Client: The target is a bacterial YdhG-like domain-containing protein: MASDFDQAFAQLKNVFARRLGHLAVSEDTPSIYSVSCRTPSPFPQHKGHAMWFGSVKKGKAYVSFHLMPLYMNPPLMSAVPPGLKKRMQGKTCFNFKTAPEPELLEQLGQLVEAAKKDWTLKKFL
The starting minibinder is: SEELKKLAKELFKNEFEDPEKILKKIEAGDEEAIEMTIPKIYPLLWHFDPDKAEKFKKLKGEEAVKALKKAHKAFIEFANQ

Modelled complex:
């Protein structure tokens, strides 16, 4: 049966996979699931790459969930619910050692939708 | 852009409460410290140079430590401004 890390990875991956919309999957392996925008970034330093939106990575110590709009939008970062704030390592990613509770998964889904809306408004997505 | 620089500065400040302590652990080869630091640096590095960020993800051993020290030092210098 799947380990706690495998279960956490699968459930966190589904947070993105169920909400792709205009996002594209850029990596999909047993240890990393990554999603990006489809259109070229408007920032010259990105050299025509589509902007990376987020990822889930199964590491040695924990499974990490990254959401790039949180890094780029302090008001969105400040709106992270308390239960999820307990899982943050600093202010840039959410770390899990076991499968997240359903409430946390729902909250991450809401953050993903808010992040998609933010980047759509900014013309990144 | 100036908006990205401002955002990176704020995220960096919040991300590394004791940057020198984390750097010492990385220099000593502490695997947990390295694993905790990569996800914090990768998104910011991607914002400034995606090609370097992708190469950063693939580094191993001493090369990863060297790259983390360089990136971490830049964040420390930025935070002290």
């Amino acid at each position: 049966m799947a380990s706690d890390f495998d279960q956490a990875f699968a459930q966190l991956k589904n947070v993105f996979a169920r909400r792709l919309g205009h996002l594209a999957v850029s990596e999909d392996t047993p240890s990393i699931y990554s999603v990006s925008c489809r259109t070229p970034s408007p920032f010259p330093q990105h050299k025509g790459h589509a902007m990376w939106f987020g990822s889930v990575k199964k590491g040695k110590a924990y499974v990490s969930f990254h959401l790039m709009p949180l890094y780029m939008n302090p008001p969105l970062m400040s709106a992270v619910p308390p239960g999820l704030k307990k899982r943050m390592q600093g202010k840039t990613c959410f770390n899990f050692k076991t499968a997240p509770e359903p409430e946390l998964l729902e909250q991450l889904g809401q953050l993903v939708e808010a992040a998609k809306k933010d980047w759509t408004l900014k013309k990144f997505l | 852009s100036e908006e990205l620089k401002k955002l990176a500065k704020e995220l960096f400040k919040n991300e590394f409460e004791d940057p020198e302590k984390i750097l010492k652990k990385i220099e000593a080869g502490d695997e947990e410290a390295i694993e905790m630091t990569i996800p914090k640096i990768y998104p910011l590095l991607w914002h400034f140079d995606p090609d370097k960020a992708e190469k950063f993800k693939k580094l191993k051993g001493e090369e990863a430590v060297k790259a983390l020290k360089k990136a971490h030092k830049a964040f420390i210098e930025f935070a002290n401004q």

Consultant: Every structure and binding verdict here comes from a computed prediction of the interface, not a measurement.

Client: Does changing the binder's leucine 7 to valine make it a tighter or a looser binder?

Consultant: Neither; predicted affinity is about the same. The starting design has no reliable placement on the target, and the shorter Val7, in helix 1, finds no lasting contact. The start remains the current lead.

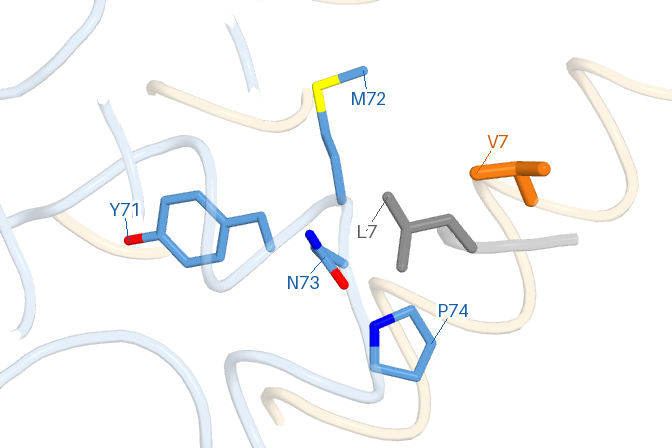
Leucine 7 to valine near target Tyr71 and Met72, with the old side chain gray, the new one orange and target residues blue. Here and below, any dashes link polar atoms that lie close in one sampled model; the text counts only contacts that most of the models share.

Client: What verdict would you give glutamate 15 to glutamine?

Consultant: Neutral; predicted binding is flat. The uncharged Gln15, in helix 1, rests against target Thr92, and its backbone hydrogen-bonds to that of target Gly90. These contacts bring no clear gain, so the change is left behind.

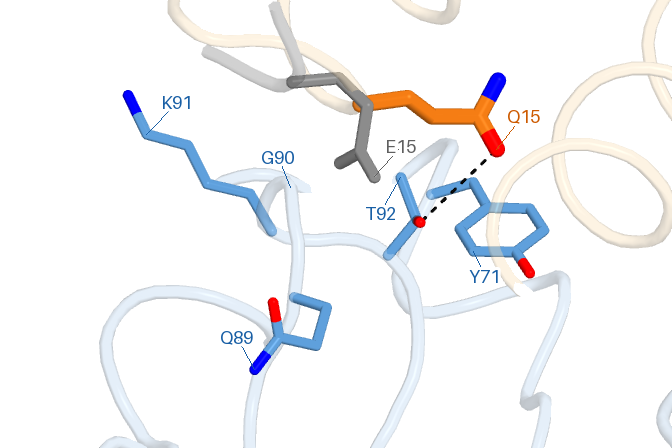
Glutamate 15 to glutamine, with target Gly90, Lys91 and Thr92.

Client: If we change aspartate 51 to leucine, do we lose affinity?

Consultant: Yes, predicted affinity falls, and we keep the aspartate. This puts a hydrophobic side chain in place of a charged one in helix 4. Neither version docks convincingly, so no contact explains the drop.

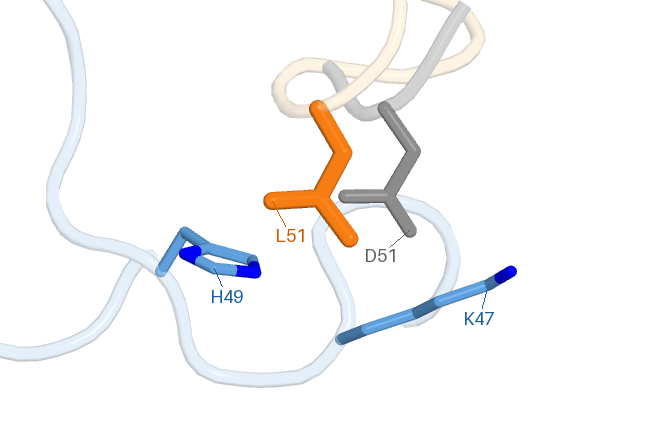
Aspartate 51 to leucine, with target Lys47 and His49.

Client: Is binding worse or better with glutamate 31 to glutamine?

Consultant: Neither; it is predicted to be essentially unchanged. Removing this charge from helix 3 leaves the binder's placement as uncertain as before, and Glu31 stays.

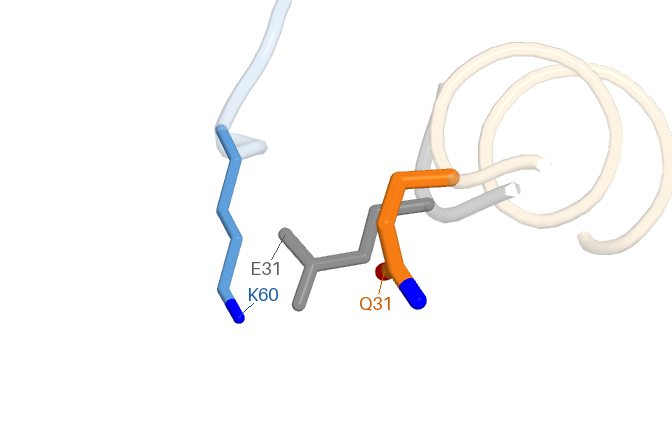
Glutamate 31 to glutamine, with target Lys60.

Client: After leucine 4 to glycine together with leucine 7 to phenylalanine, how well does it bind?

Consultant: Probably about as well as before, by the prediction. In helix 1, the Phe7 ring lies against target Met72, while Gly4 makes no lasting contact. Their separate effects are unknown, and neither is adopted.

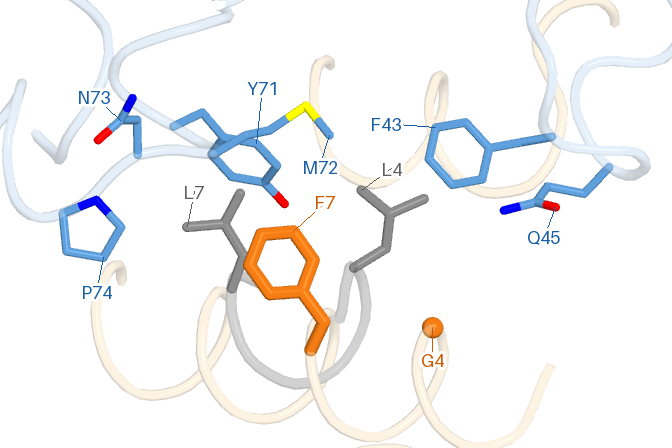
Leucine 4 to glycine and leucine 7 to phenylalanine, with target Phe43, Gln45, Tyr71 and Met72.

Client: Is aspartate 51 to tryptophan a neutral change for binding?

Consultant: No, it is predicted to be detrimental, again with no dependable docking to interpret. Both hydrophobic replacements fare worse, which suggests this position prefers something small or charged. The start is still the current lead.

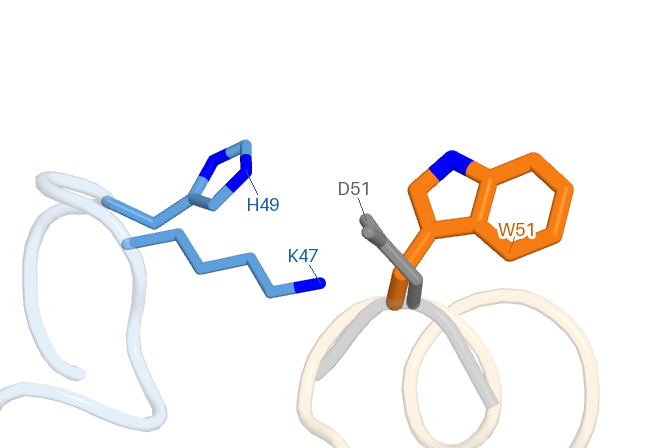
Aspartate 51 to tryptophan, with target Lys47 and His49.

Client: Relative to the current lead, is the histidine 47 to leucine variant tighter or looser?

Consultant: Much tighter, in the prediction. The binder now has a defined placement, with Leu47 in helix 3 nestling against target Met68 and making a backbone hydrogen bond with target His46. A nonpolar leucine probably suits the greasy methionine better than a polar histidine does. This becomes the current lead.

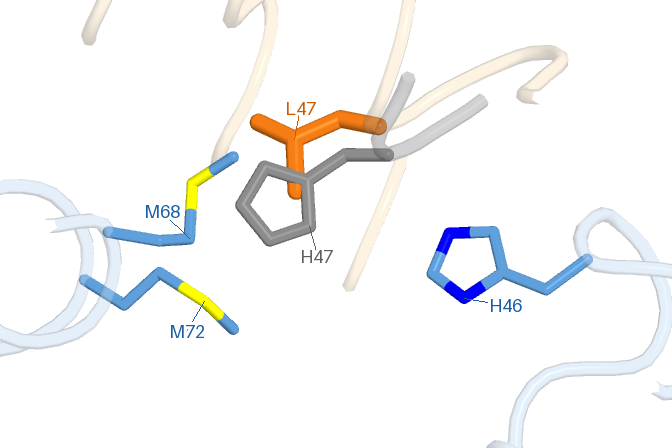
Histidine 47 to leucine, with target His46, Met68 and Met72.

Client: What is your verdict on lysine 40 to asparagine?

Consultant: Neutral; computed binding holds level. Lys40, in helix 3, leans on target Gln89. Asn40 instead hydrogen-bonds to the Gln89 backbone and to target Thr92, and the binder's Glu35 and Pro43 gain packing. New hydrogen bonds may only repay the cost of displacing water. Lys40 stays.

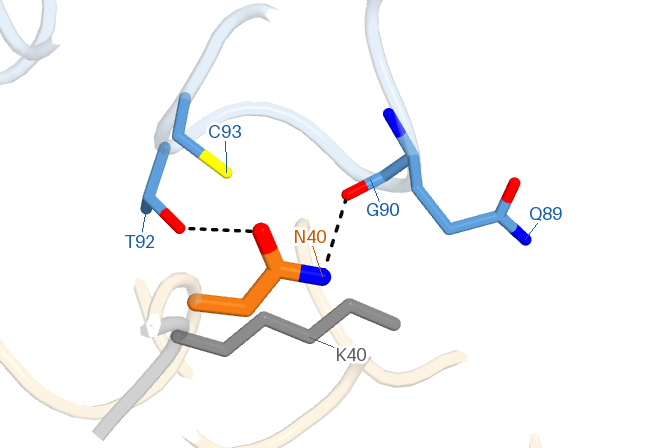
Lysine 40 to asparagine, with target Gln89 and Thr92.

Client: Does proline 39 to serine cost us affinity?

Consultant: Yes, predicted affinity drops. Pro39, in helix 3, sits against target Cys93, and its backbone hydrogen-bonds to target His66. Serine only grazes these residues, and the binder's Leu4 and Pro43 lose packing too, though new contacts form near target Lys60. The rigid ring probably fits this spot better, and we keep it.

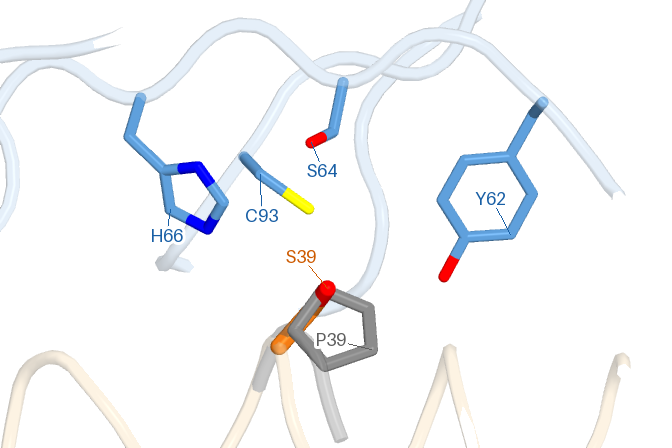
Proline 39 to serine, with target Tyr62, Ser64, His66 and Cys93.

Client: Is binding worse or better with glutamate 15 to aspartate?

Consultant: Better, as modelled. Both acids touch target Gly90 and Thr92 and hydrogen-bond to Thr92 and the backbone of that loop. The differences lie elsewhere: binder Leu11 and Lys40 now reach target Thr92, and binder Glu35 meets target Ala61. The shorter side chain may let the binder sit closer. Asp15 joins the current lead.

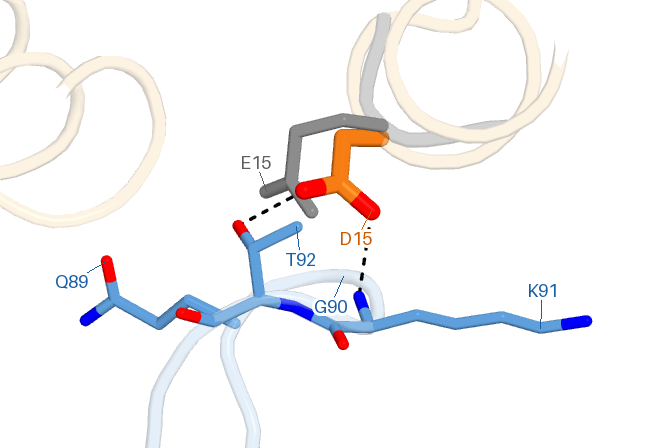
Glutamate 15 to aspartate, with target Gly90, Lys91 and Thr92.

Client: How well does it bind after alanine 8 to methionine plus histidine 72 to phenylalanine?

Consultant: Probably better than before, the prediction says, so both carry forward. Neither position, in helices 1 and 5, holds a contact with the target before or after, and binder Leu11 and Trp46 even lose some packing. The contacts don't explain the gain. Larger hydrophobic side chains might firm up the binder's own fold, but neither change can be credited alone.

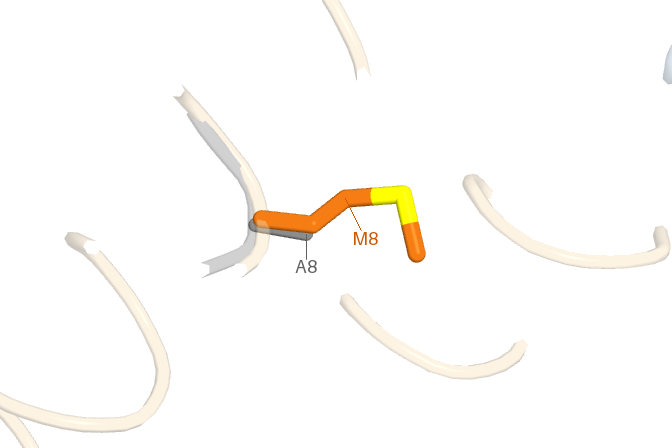
Alanine 8 to methionine, with no target residue near enough to draw.

Client: Is glutamate 54 to isoleucine neutral as far as binding goes?

Consultant: Yes, it is predicted to be neutral. Glu54, in helix 4, lies near the like charge of target Glu27; isoleucine removes that repulsion and just brushes target His49. Binder Asp49 and Asp51 gain salt bridges to target Lys47, but binder Ser1 and Lys57 lose contacts. These may cancel out, and Glu54 stays.

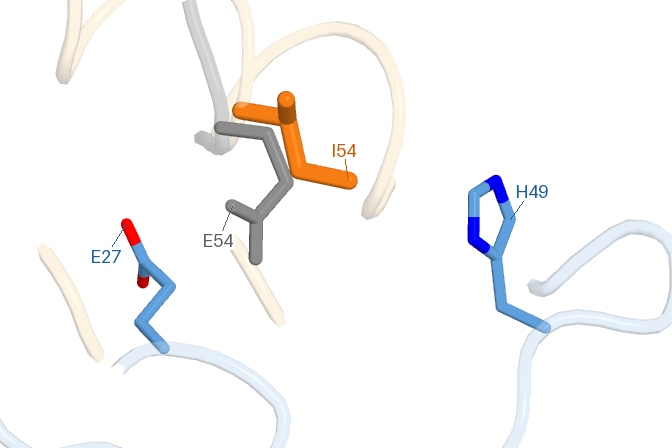
Glutamate 54 to isoleucine, with target Glu27 and His49.

Client: Is a variant with leucine 11 to phenylalanine and glutamate 35 to methionine tighter or looser than the current lead?

Consultant: Far looser, by the prediction, and it is dropped. Position 11 in helix 1 still meets target Tyr71, and position 35 in helix 3 still meets target Lys60 and Ala61. However, binder Asp15 and Lys40 lose hydrogen bonds to target Thr92, and binder Glu31 loses its salt bridge to target Lys60. The bulkier ring or the missing charge could be shifting the binder; this variant cannot separate them.

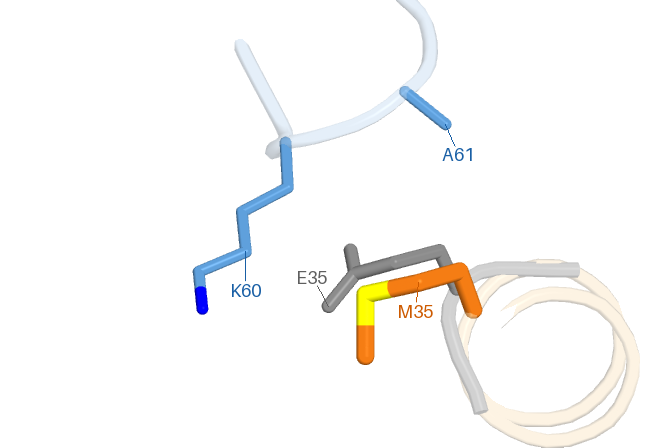
Glutamate 35 to methionine, with target Lys60 and Ala61.

Client: How would you judge tryptophan 46 to phenylalanine?

Consultant: Strongly unfavourable; predicted binding goes far down. From helix 3, Trp46 spans target His46, Met51, Trp52 and Met68, whereas phenylalanine keeps only Trp52. The smaller ring seems unable to fill this largely hydrophobic patch, and contacts gained by binder Asp15 and Met36 don't compensate. Trp46 stays.

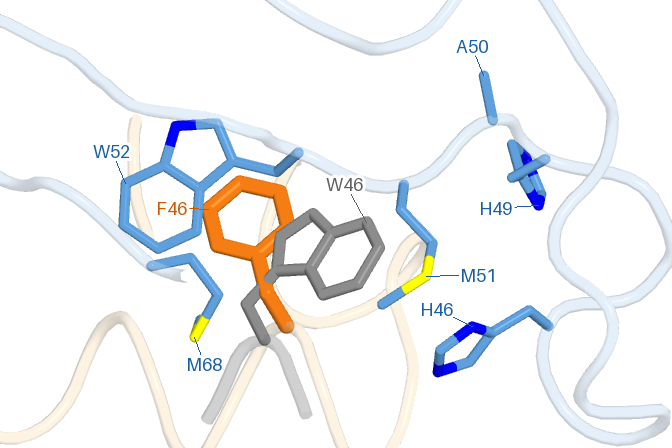
Tryptophan 46 to phenylalanine, with target His46, Met51, Trp52 and Met68.

Client: If we change proline 39 to histidine, do we lose affinity?

Consultant: Yes, predicted affinity falls sharply. His39 keeps the backbone hydrogen bond to target His66 but leaves Cys93, touching target Lys57 and Ser64 and hydrogen-bonding to the latter. Binder Glu31 also loses its salt bridge. Since serine and histidine both give up the packing on Cys93, proline's compact, nonpolar shape probably matters. The current lead is unchanged.

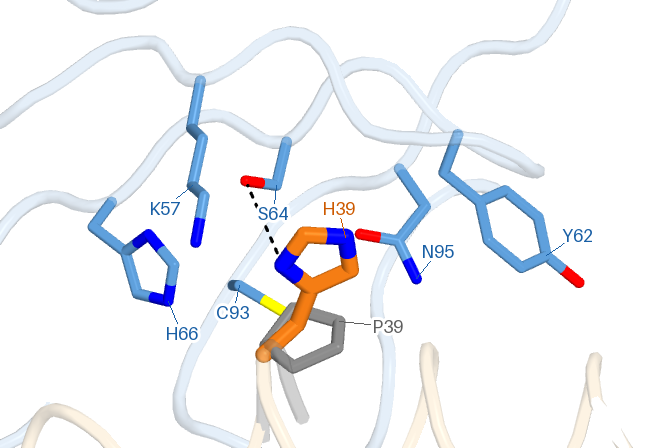
Proline 39 to histidine, with target Lys57, Ser64, His66 and Cys93.

Client: Is binding worse or better with aspartate 15 to alanine and proline 43 to methionine?

Consultant: Much worse, as computed, so neither is kept. Alanine loses the hydrogen bonds Asp15 makes to target Lys91 and Thr92. Pro43, in helix 3, fits among target Trp52, His66, Tyr71 and Thr92, while the longer methionine reaches only Met68 and Tyr71. Binder Pro39 also loses its hold on target His66 and Cys93. Either change, or both, could be responsible.

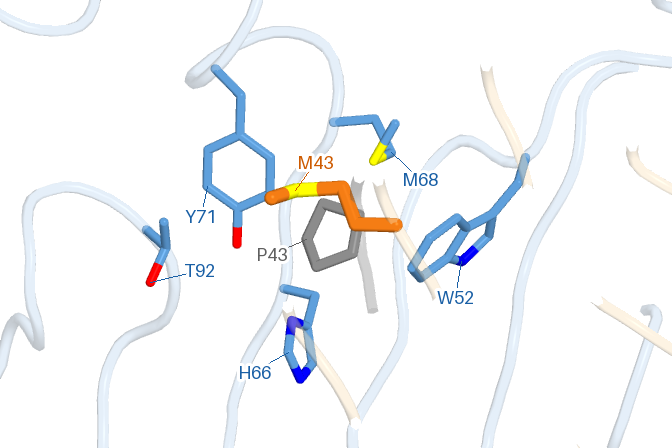
Proline 43 to methionine, with target Trp52, His66, Met68, Tyr71 and Thr92.

Client: After isoleucine 41 to methionine, how well does it bind?

Consultant: Probably better than before, according to the model, and the change is kept. Neither side chain at this helix 3 position makes lasting contact with the target. Its neighbour Tyr42, though, leaves target Trp52 to lie against target His66 and Lys57, hydrogen-bonding to the lysine. The benefit may be indirect, through a subtle repositioning of the helix.

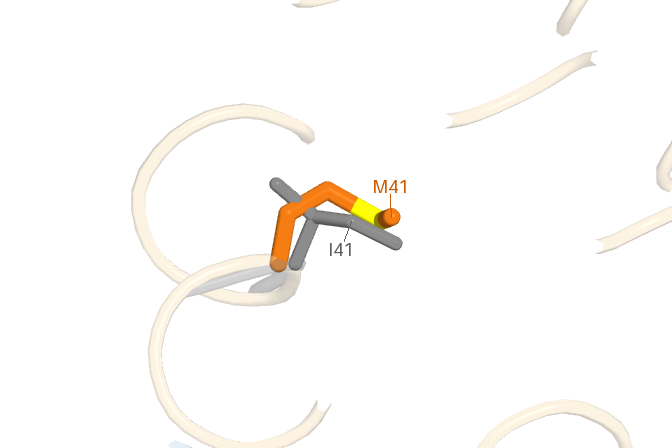
Isoleucine 41 to methionine, with no target residue near enough to draw.

Client: Which design comes out best overall?

Consultant: The one carrying Met8, Asp15, Met41, Leu47 and Phe72. It docks with confidence and is predicted to bind far better than the start: SEELKKLMKELFKNDFEDPEKILKKIEAGDEEAIEMTIPKMYPLLWLFDPDKAEKFKKLKGEEAVKALKKAFKAFIEFANQ

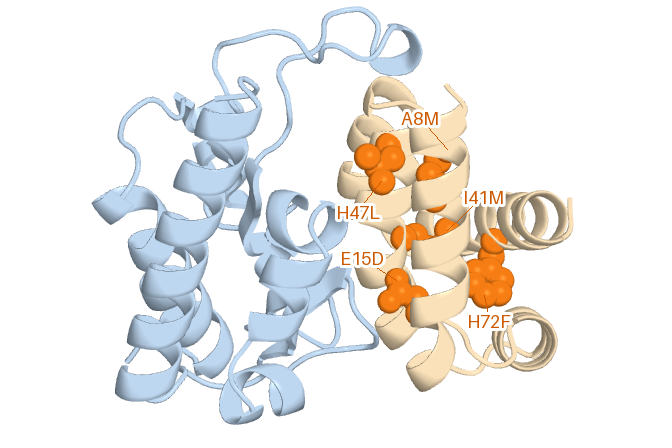
The final complex, with the target pale blue, the binder pale orange and side chains that differ from the start as orange spheres.

Client: So what does this target want from a binder?

Consultant: The predictions favour a closely fitted, mostly nonpolar face on binder helix 3. That means leucine at 47 against target Met68, a full tryptophan at 46 over target His46, Met51, Trp52 and Met68, and proline at 39 against target Cys93. Pro43 fills the space by target Trp52, His66 and Tyr71, though it is only changed as part of a pair.

Around that core, they favour a short acid at 15 to hydrogen-bond with the target's Lys91 and Thr92. The final model also has binder Leu11 on target Tyr71, Tyr42 hydrogen-bonded to target Lys57, and Glu31 paired with target Lys60. Off the interface, methionine at 41 is favoured, as are Met8 and Phe72 together.

The predictions argue against a smaller ring at 46, serine or histidine at 39, and Phe11 with Met35 or Ala15 with Met43. Bulky hydrophobic residues at 51 also fare poorly, at least in the starting design. Extra hydrogen bonds at 40 and relief of charge repulsion at 54 bring no predicted gain, so preserving the fit of the core appears to matter more than adding contacts around it.